The starting design is a 67-residue minibinder that lays its second and third helices across a largely loop-built surface of a thioredoxin domain-containing protein from Naegleria. Every structure and binding effect described here, however believable, is computed rather than measured.

Target sequence: MSTANSSAATPPNNEPQQKVPIRWDSASTVRDALTSKSDMRMVVCCFAEPFSPISTTLARWFEEIRMGDSVTYTQIFILDPFENSQFASECGIKTSPAVVLFWDGKPVSIQRNGWDEDTKIVGVSTKENYINVIRLLREVGEEEKHPMILKVENL

Starting binder: MSASDELYERLLRRFEESVRAKSPEELEAFLEEFYQEIYELTRNKELKPSQYERLVELIAEVERRIA

From the second helix, binder Tyr35 rests on target Ile54, Gly123 and Val124, and binder Tyr39 reaches target Ser125 and Leu155. Binder Thr42, Pro49 and Tyr52 gather around target Trp115. Farther along the third helix, binder Glu63 hydrogen-bonds to target Ser52, and binder Arg64 forms a salt bridge with target Glu49. All mutations are in the binder, and each mutant is built on and compared with the best design so far.

Q: Binder Glu53, in the third helix, leans on target Val122. What happens with Glu53Asp, which keeps the charge on a shorter side chain?

A: Computed binding goes down. The mutant cannot be placed reliably on the target, so there are no contacts to explain why.

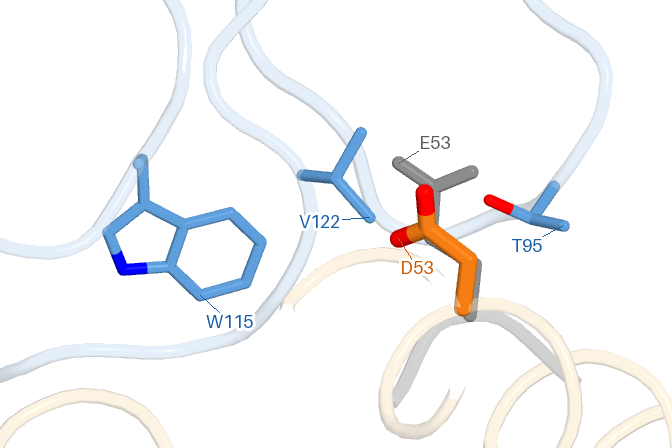
Glu53Asp near target Thr95, Trp115 and Val122, with the old side chain in gray, the new one in orange and target residues in blue. Here and below, any dashes link polar atoms that lie close in one sampled model; a bond that most other predictions lack is treated as absent in the text.

Q: In the third helix, binder Pro49 touches target Trp115, while binder Glu63 meets target Ser52, Pro53 and Ile54. How does Pro49Leu + Glu63Asp fare?

A: It underperforms in silico. Its position on the target is uncertain, and neither mutation can be blamed alone.

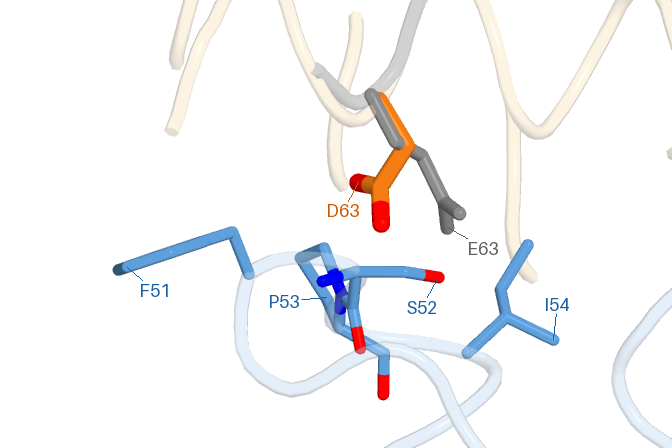
Glu63Asp near target Phe51, Ser52, Pro53 and Ile54, with the mutant laid onto the earlier design's pose.

Q: What if Glu53Pro replaces the glutamate lying against target Val122?

A: This is predicted to weaken binding, and no trustworthy pose emerges. Proline lacks the backbone NH used in helical hydrogen bonds, so it may disturb the third helix. The starting design stays.

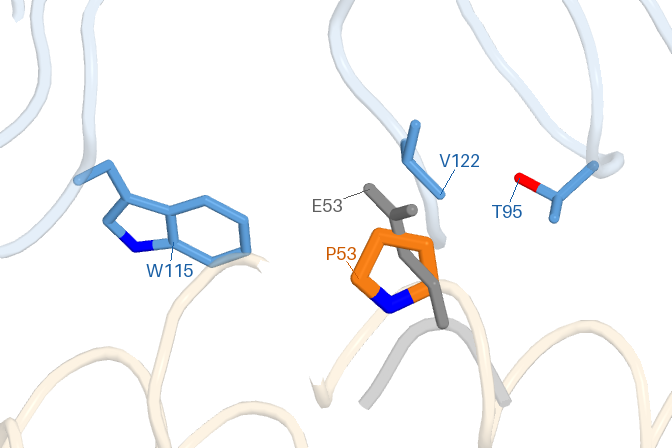
Glu53Pro near target Thr95, Trp115 and Val122.

Q: Binder Tyr35, in the second helix, covers target Ile54, Gly123 and Val124. What does Tyr35His do?

A: Computed binding goes up sharply, making this the best design so far. His35 still touches target Ile54 and Val124, although binder Tyr39 loses its hydrogen bond to the target Leu155 backbone. A smaller ring may sit more comfortably here, but the contacts do not account for so large a gain.

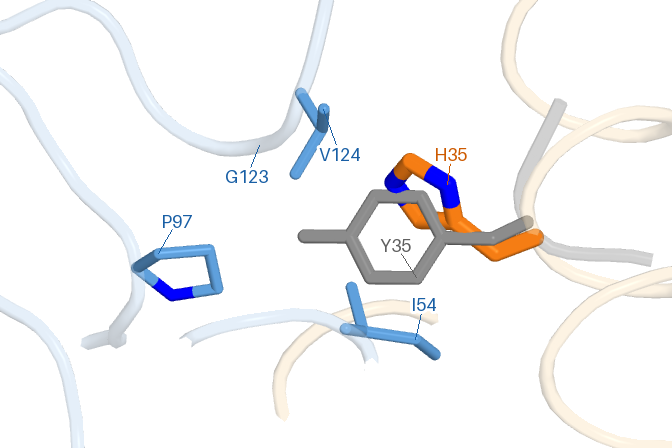
Tyr35His beside target Ile54, Pro97, Gly123 and Val124.

Q: With His35 in place, binder Glu53 touches target Val122 and lies near the like charge of target Asp118. How does Glu53Asp behave in this setting?

A: The modelled interface deteriorates badly. Asp53 only grazes target Trp115 and Val122, while binder Tyr39 trades a hydrogen bond to target Ser125 for one to the Leu155 backbone. These mixed changes give no clear cause.

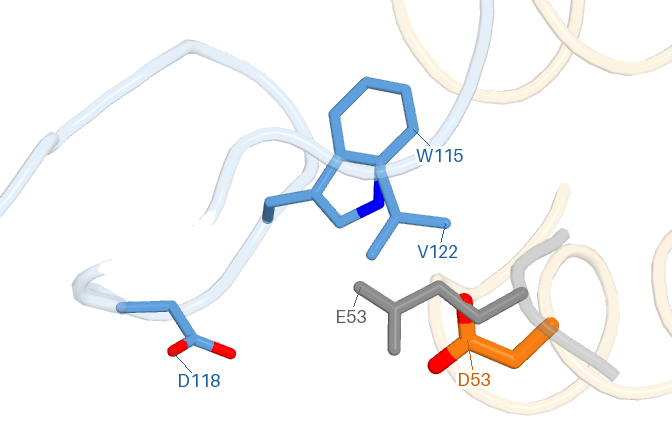
Glu53Asp near target Trp115, Asp118 and Val122.

Q: Binder Glu63 hydrogen-bonds to target Ser52 and to the backbone of target Ile54. What follows from Glu63Pro?

A: The mutant underperforms in silico. The binder shifts, and Pro63 merely brushes target Phe51 and Pro53. Proline cannot make the glutamate's hydrogen bonds and may also strain the helix.

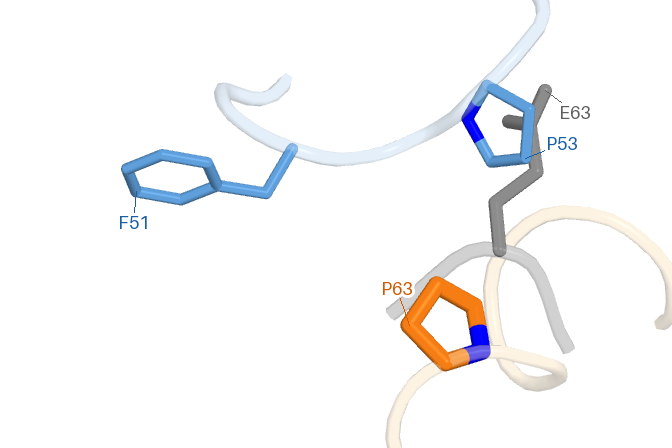
Glu63Pro near target Phe51 and Pro53, with the old binder laid onto the new pose.

Q: And Glu63Asn, which offers target Ser52 and Ile54 a short, neutral amide in place of the glutamate?

A: Computed binding falls steeply. Asn63 keeps the bond to target Ser52 and touches target Pro53, but it loses Ile54 altogether. That residue lies near the start of a target helix, where exposed backbone NH groups welcome a negative charge, so glutamate's reach and charge probably both matter.

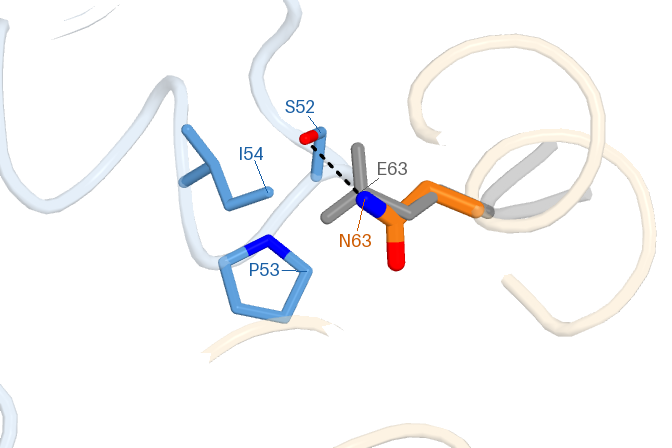
Glu63Asn beside target Ser52, Pro53 and Ile54.

Q: Binder Thr42 and Pro49 contact target Trp115 from the second and third helices. What comes of removing both side chains with Thr42Gly + Pro49Gly?

A: The modelled interface improves, and both glycines are kept. The Gly42 backbone hydrogen-bonds to target Trp115, which Gly49 scarcely touches, and binder Tyr52 gains a bond to the target Val122 backbone. The extra room may let the binder settle around the tryptophan, though the two effects cannot be separated.

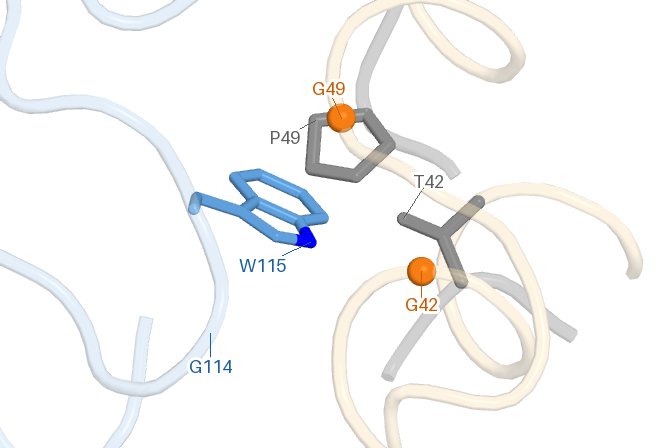
Thr42Gly + Pro49Gly around target Gly114 and Trp115.

Q: Binder Glu28, in the second helix, skims target Pro53, and binder Glu63 bonds to target Ser52 and Ile54. Where does Glu28Arg + Glu63His lead?

A: It leads to a large drop in computed binding, with no dependable placement. Losing Glu63 is a plausible cause, given the earlier mutants, but Arg28 may contribute.

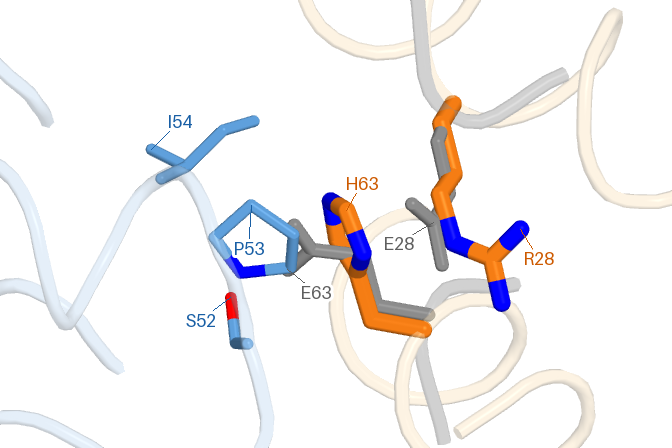
Glu28Arg + Glu63His near target Ser52, Pro53 and Ile54.

Q: Binder Glu53 still sits against target Val122 and near Asp118. What does Glu53Asp do alongside the two glycines?

A: It is again predicted to weaken binding. This time Asp53 keeps the contact with target Val122 and even hydrogen-bonds to target Trp115, so the contacts leave the loss unexplained. An added hydrogen bond need not make a better design.

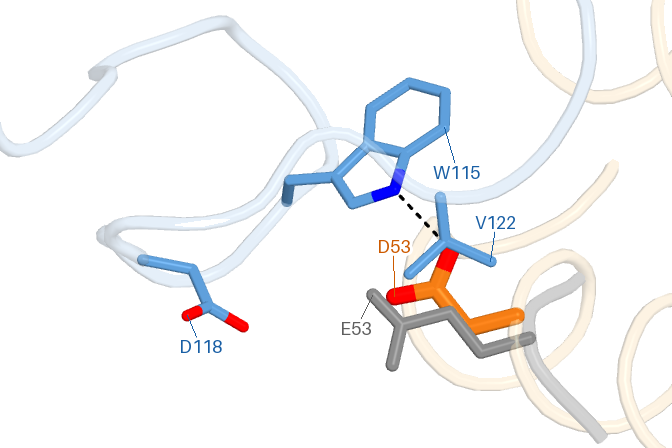
Glu53Asp beside target Trp115, Asp118 and Val122.

Q: In the third helix, binder Tyr52 lies against target Trp115 and Val122, bonding to the latter's backbone, while binder Glu57 just reaches target Thr95. How about Tyr52Glu + Glu57His?

A: The pair underperforms severely in silico. His57 gains a hydrogen bond to target Thr95, but Glu52 holds only Trp115, and binder His35 loses a bond to the target Val124 backbone. Swapping a ring for a charge on this nonpolar patch is the likelier cost, although it is not tested alone.

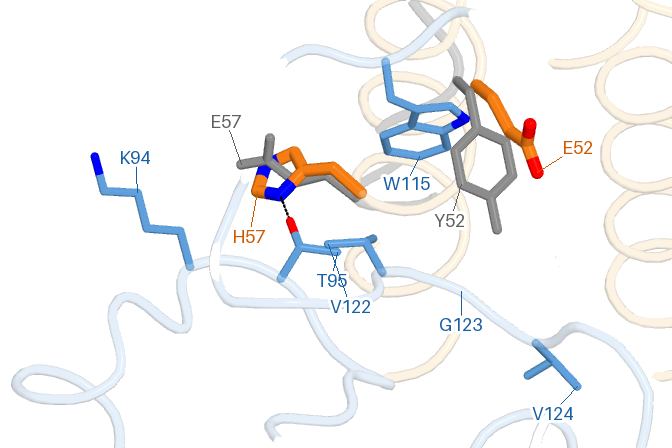
Tyr52Glu + Glu57His near target Thr95, Trp115, Val122 and Val124.

Q: Binder Lys48, in a loop, and Ile59, in the third helix, make glancing contact with target Trp115 and Ile54, respectively. What is the effect of Lys48Met + Ile59Leu?

A: Computed binding goes far down, and the binder has no reliable pose. The light contacts of the old residues do not explain this.

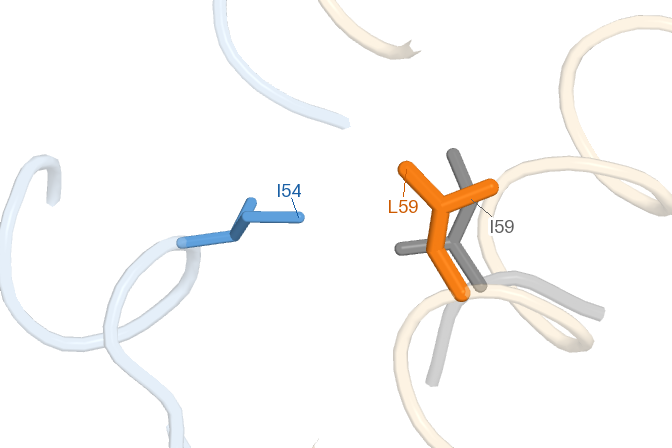
Ile59Leu near target Ile54.

Q: Tyr52Phe removes the hydroxyl from the ring that contacts target Trp115 and bonds to the Val122 backbone. Which way does it go?

A: It outperforms the best design so far in silico and takes its place. Phe52 gives up the hydrogen bond but stays against target Trp115 and Val122, and binder Tyr39 gains contact with target Gly123. The patch seems to want a nonpolar ring more than a polar partner, which also fits the result with glutamate.

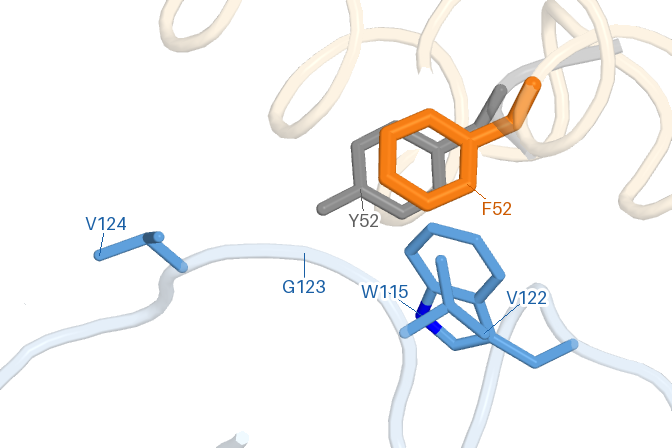
Tyr52Phe beside target Trp115, Val122, Gly123 and Val124.

Q: Binder Arg43, in the second helix, brushes target Asn113, Trp115 and Leu155, while binder Glu63 holds target Ser52 and Ile54. What does Arg43Leu + Glu63Asn bring?

A: The modelled interface deteriorates markedly. Leu43 retains only a faint touch on target Leu155, and Asn63 again keeps target Ser52 but loses Ile54. Glu63Asn was costly by itself, so it could account for much of this.

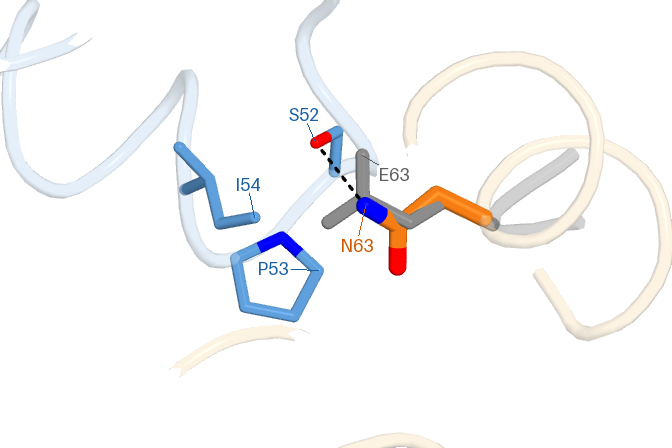
Glu63Asn near target Ser52, Pro53 and Ile54.

Q: Binder Tyr39 now spans target Trp115, Gly123, Val124, Ser125 and Leu155, hydrogen-bonding to target Arg112 and the Leu155 backbone. What happens with Tyr39Leu?

A: It is predicted to weaken binding greatly. Leu39 makes only slight contact with target Val124 and Ser125. This position apparently uses both the broad ring and the hydroxyl, and leucine supplies neither.

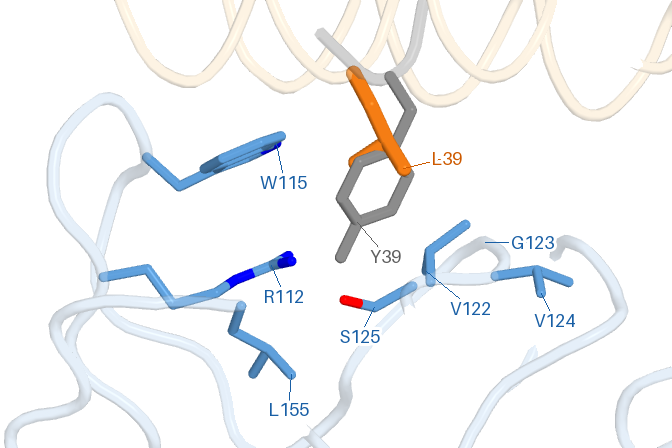
Tyr39Leu among target Arg112, Trp115, Gly123, Val124, Ser125 and Leu155.

Q: Binder Arg65, late in the third helix, has no lasting contact with the target. What does Arg65Ala do?

A: Computed binding is essentially unchanged. Ala65 also stays clear of the target, which probably explains the indifference, and the arginine is retained.

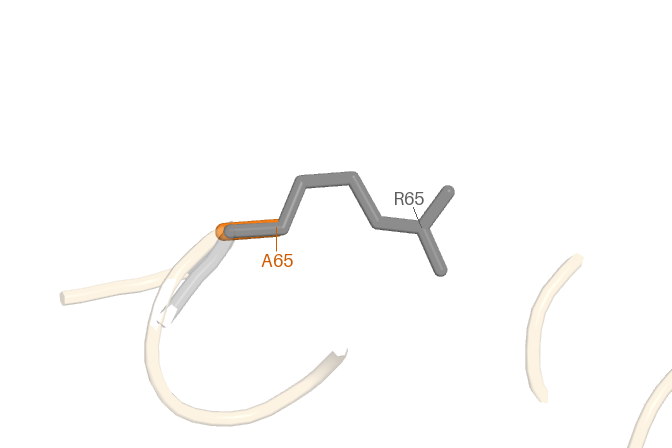
Arg65Ala, with no target residue close enough to be drawn.

Q: Binder Arg14, in the first helix, makes no steady target contact, and binder Gly42 now only grazes target Trp115. How does Arg14Glu + Gly42Thr fare?

A: The modelled interface improves, giving a new best design so far. The restored Thr42 nestles against target Gly114 and Trp115, and binder Arg43 also settles on the tryptophan. That packing may explain the gain and suggests that glycine was never essential at 42. Glu14 stays off the interface, but an indirect contribution cannot be excluded.

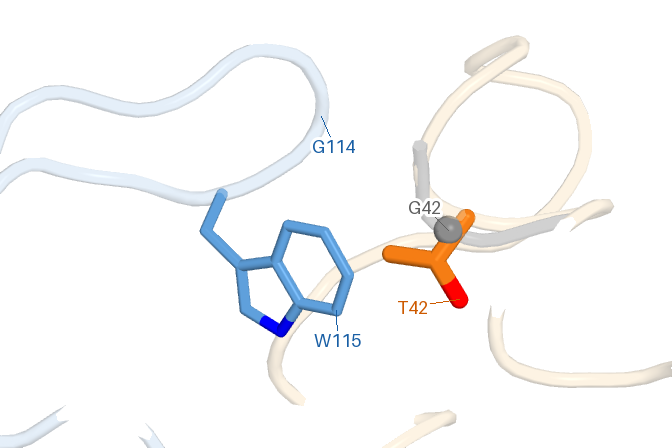
Gly42Thr beside target Gly114 and Trp115.

Q: In the third helix, binder Gly49 skims target Gly114 and Trp115, and binder Val56 rests on target Thr95 and Val122. What about Gly49Phe + Val56Ser?

A: The mutant underperforms by a wide margin in silico. Phe49 reaches target Trp115, Asp116, Asp118 and Val122, and binder Glu53 gains a salt bridge to target Lys120. However, binder Ser56 and Glu53 both lose target Val122, and binder Arg43 leaves Trp115. The bulky ring may crowd its neighbors, or serine may be too small and polar to replace valine.

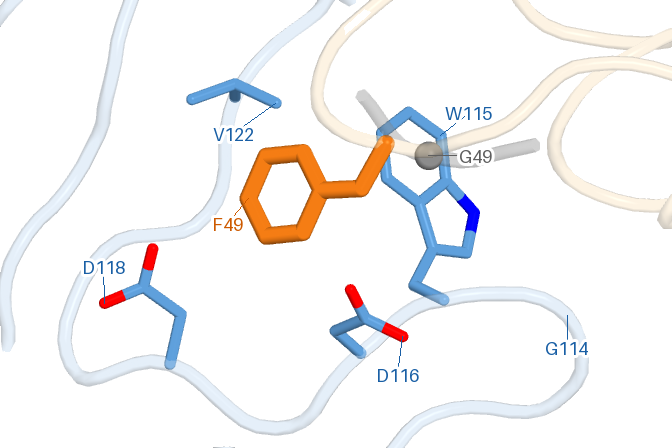
Gly49Phe near target Gly114, Trp115, Asp116, Asp118 and Val122.

Q: Binder Ala60, in the third helix, lightly touches target Glu49 and Ser96. What comes of Ala60Leu?

A: Computed binding holds about level, so alanine stays. Binder Leu60, Glu63, Arg64 and Ala67 all gain contact with target Phe51, while binder Val56 loses target Thr95. The gains and the loss may cancel.

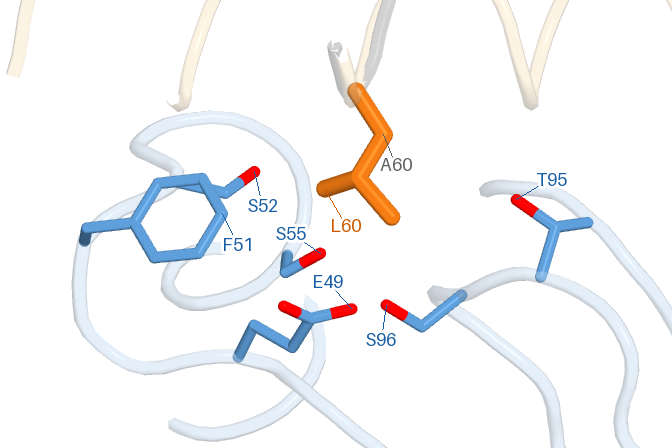
Ala60Leu near target Glu49, Phe51, Thr95 and Ser96.

The best design overall carries Arg14Glu + Tyr35His + Pro49Gly + Tyr52Phe, with position 42 back at threonine. It is predicted to bind far better than the starting design, through a confidently modelled interface.

Final binder: MSASDELYERLLREFEESVRAKSPEELEAFLEEFHQEIYELTRNKELKGSQFERLVELIAEVERRIA

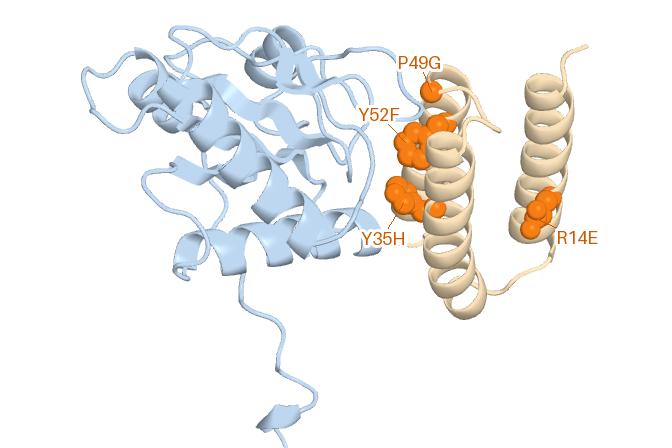
The whole final complex, with the target in pale blue, the binder in pale orange and the side chains that differ from the start as orange spheres.

For this target, the predictions favor three distinct rings on the binder. Histidine at 35 fits against target Ile54, Gly123 and Val124, and bonds to the Val124 backbone. Tyrosine at 39 provides both a broad face and hydrogen bonds to target Arg112 and Leu155. Phenylalanine at 52 covers the nonpolar patch of target Trp115 and Val122. Binder Thr42, Arg43 and Val56 fill in around that patch, with glycine at 49, though support for these choices comes only from paired mutations.

The predictions also favor glutamate at binder position 63, long enough to reach both target Ser52 and the Ile54 backbone, and glutamate at 53 despite the nearby target Asp118. Binder Arg64 keeps its salt bridge to target Glu49, but is never varied. The changes to avoid are shorter side chains or proline at binder 53 and 63, leucine at 39, and probably a charge at 52 or bulk at 49.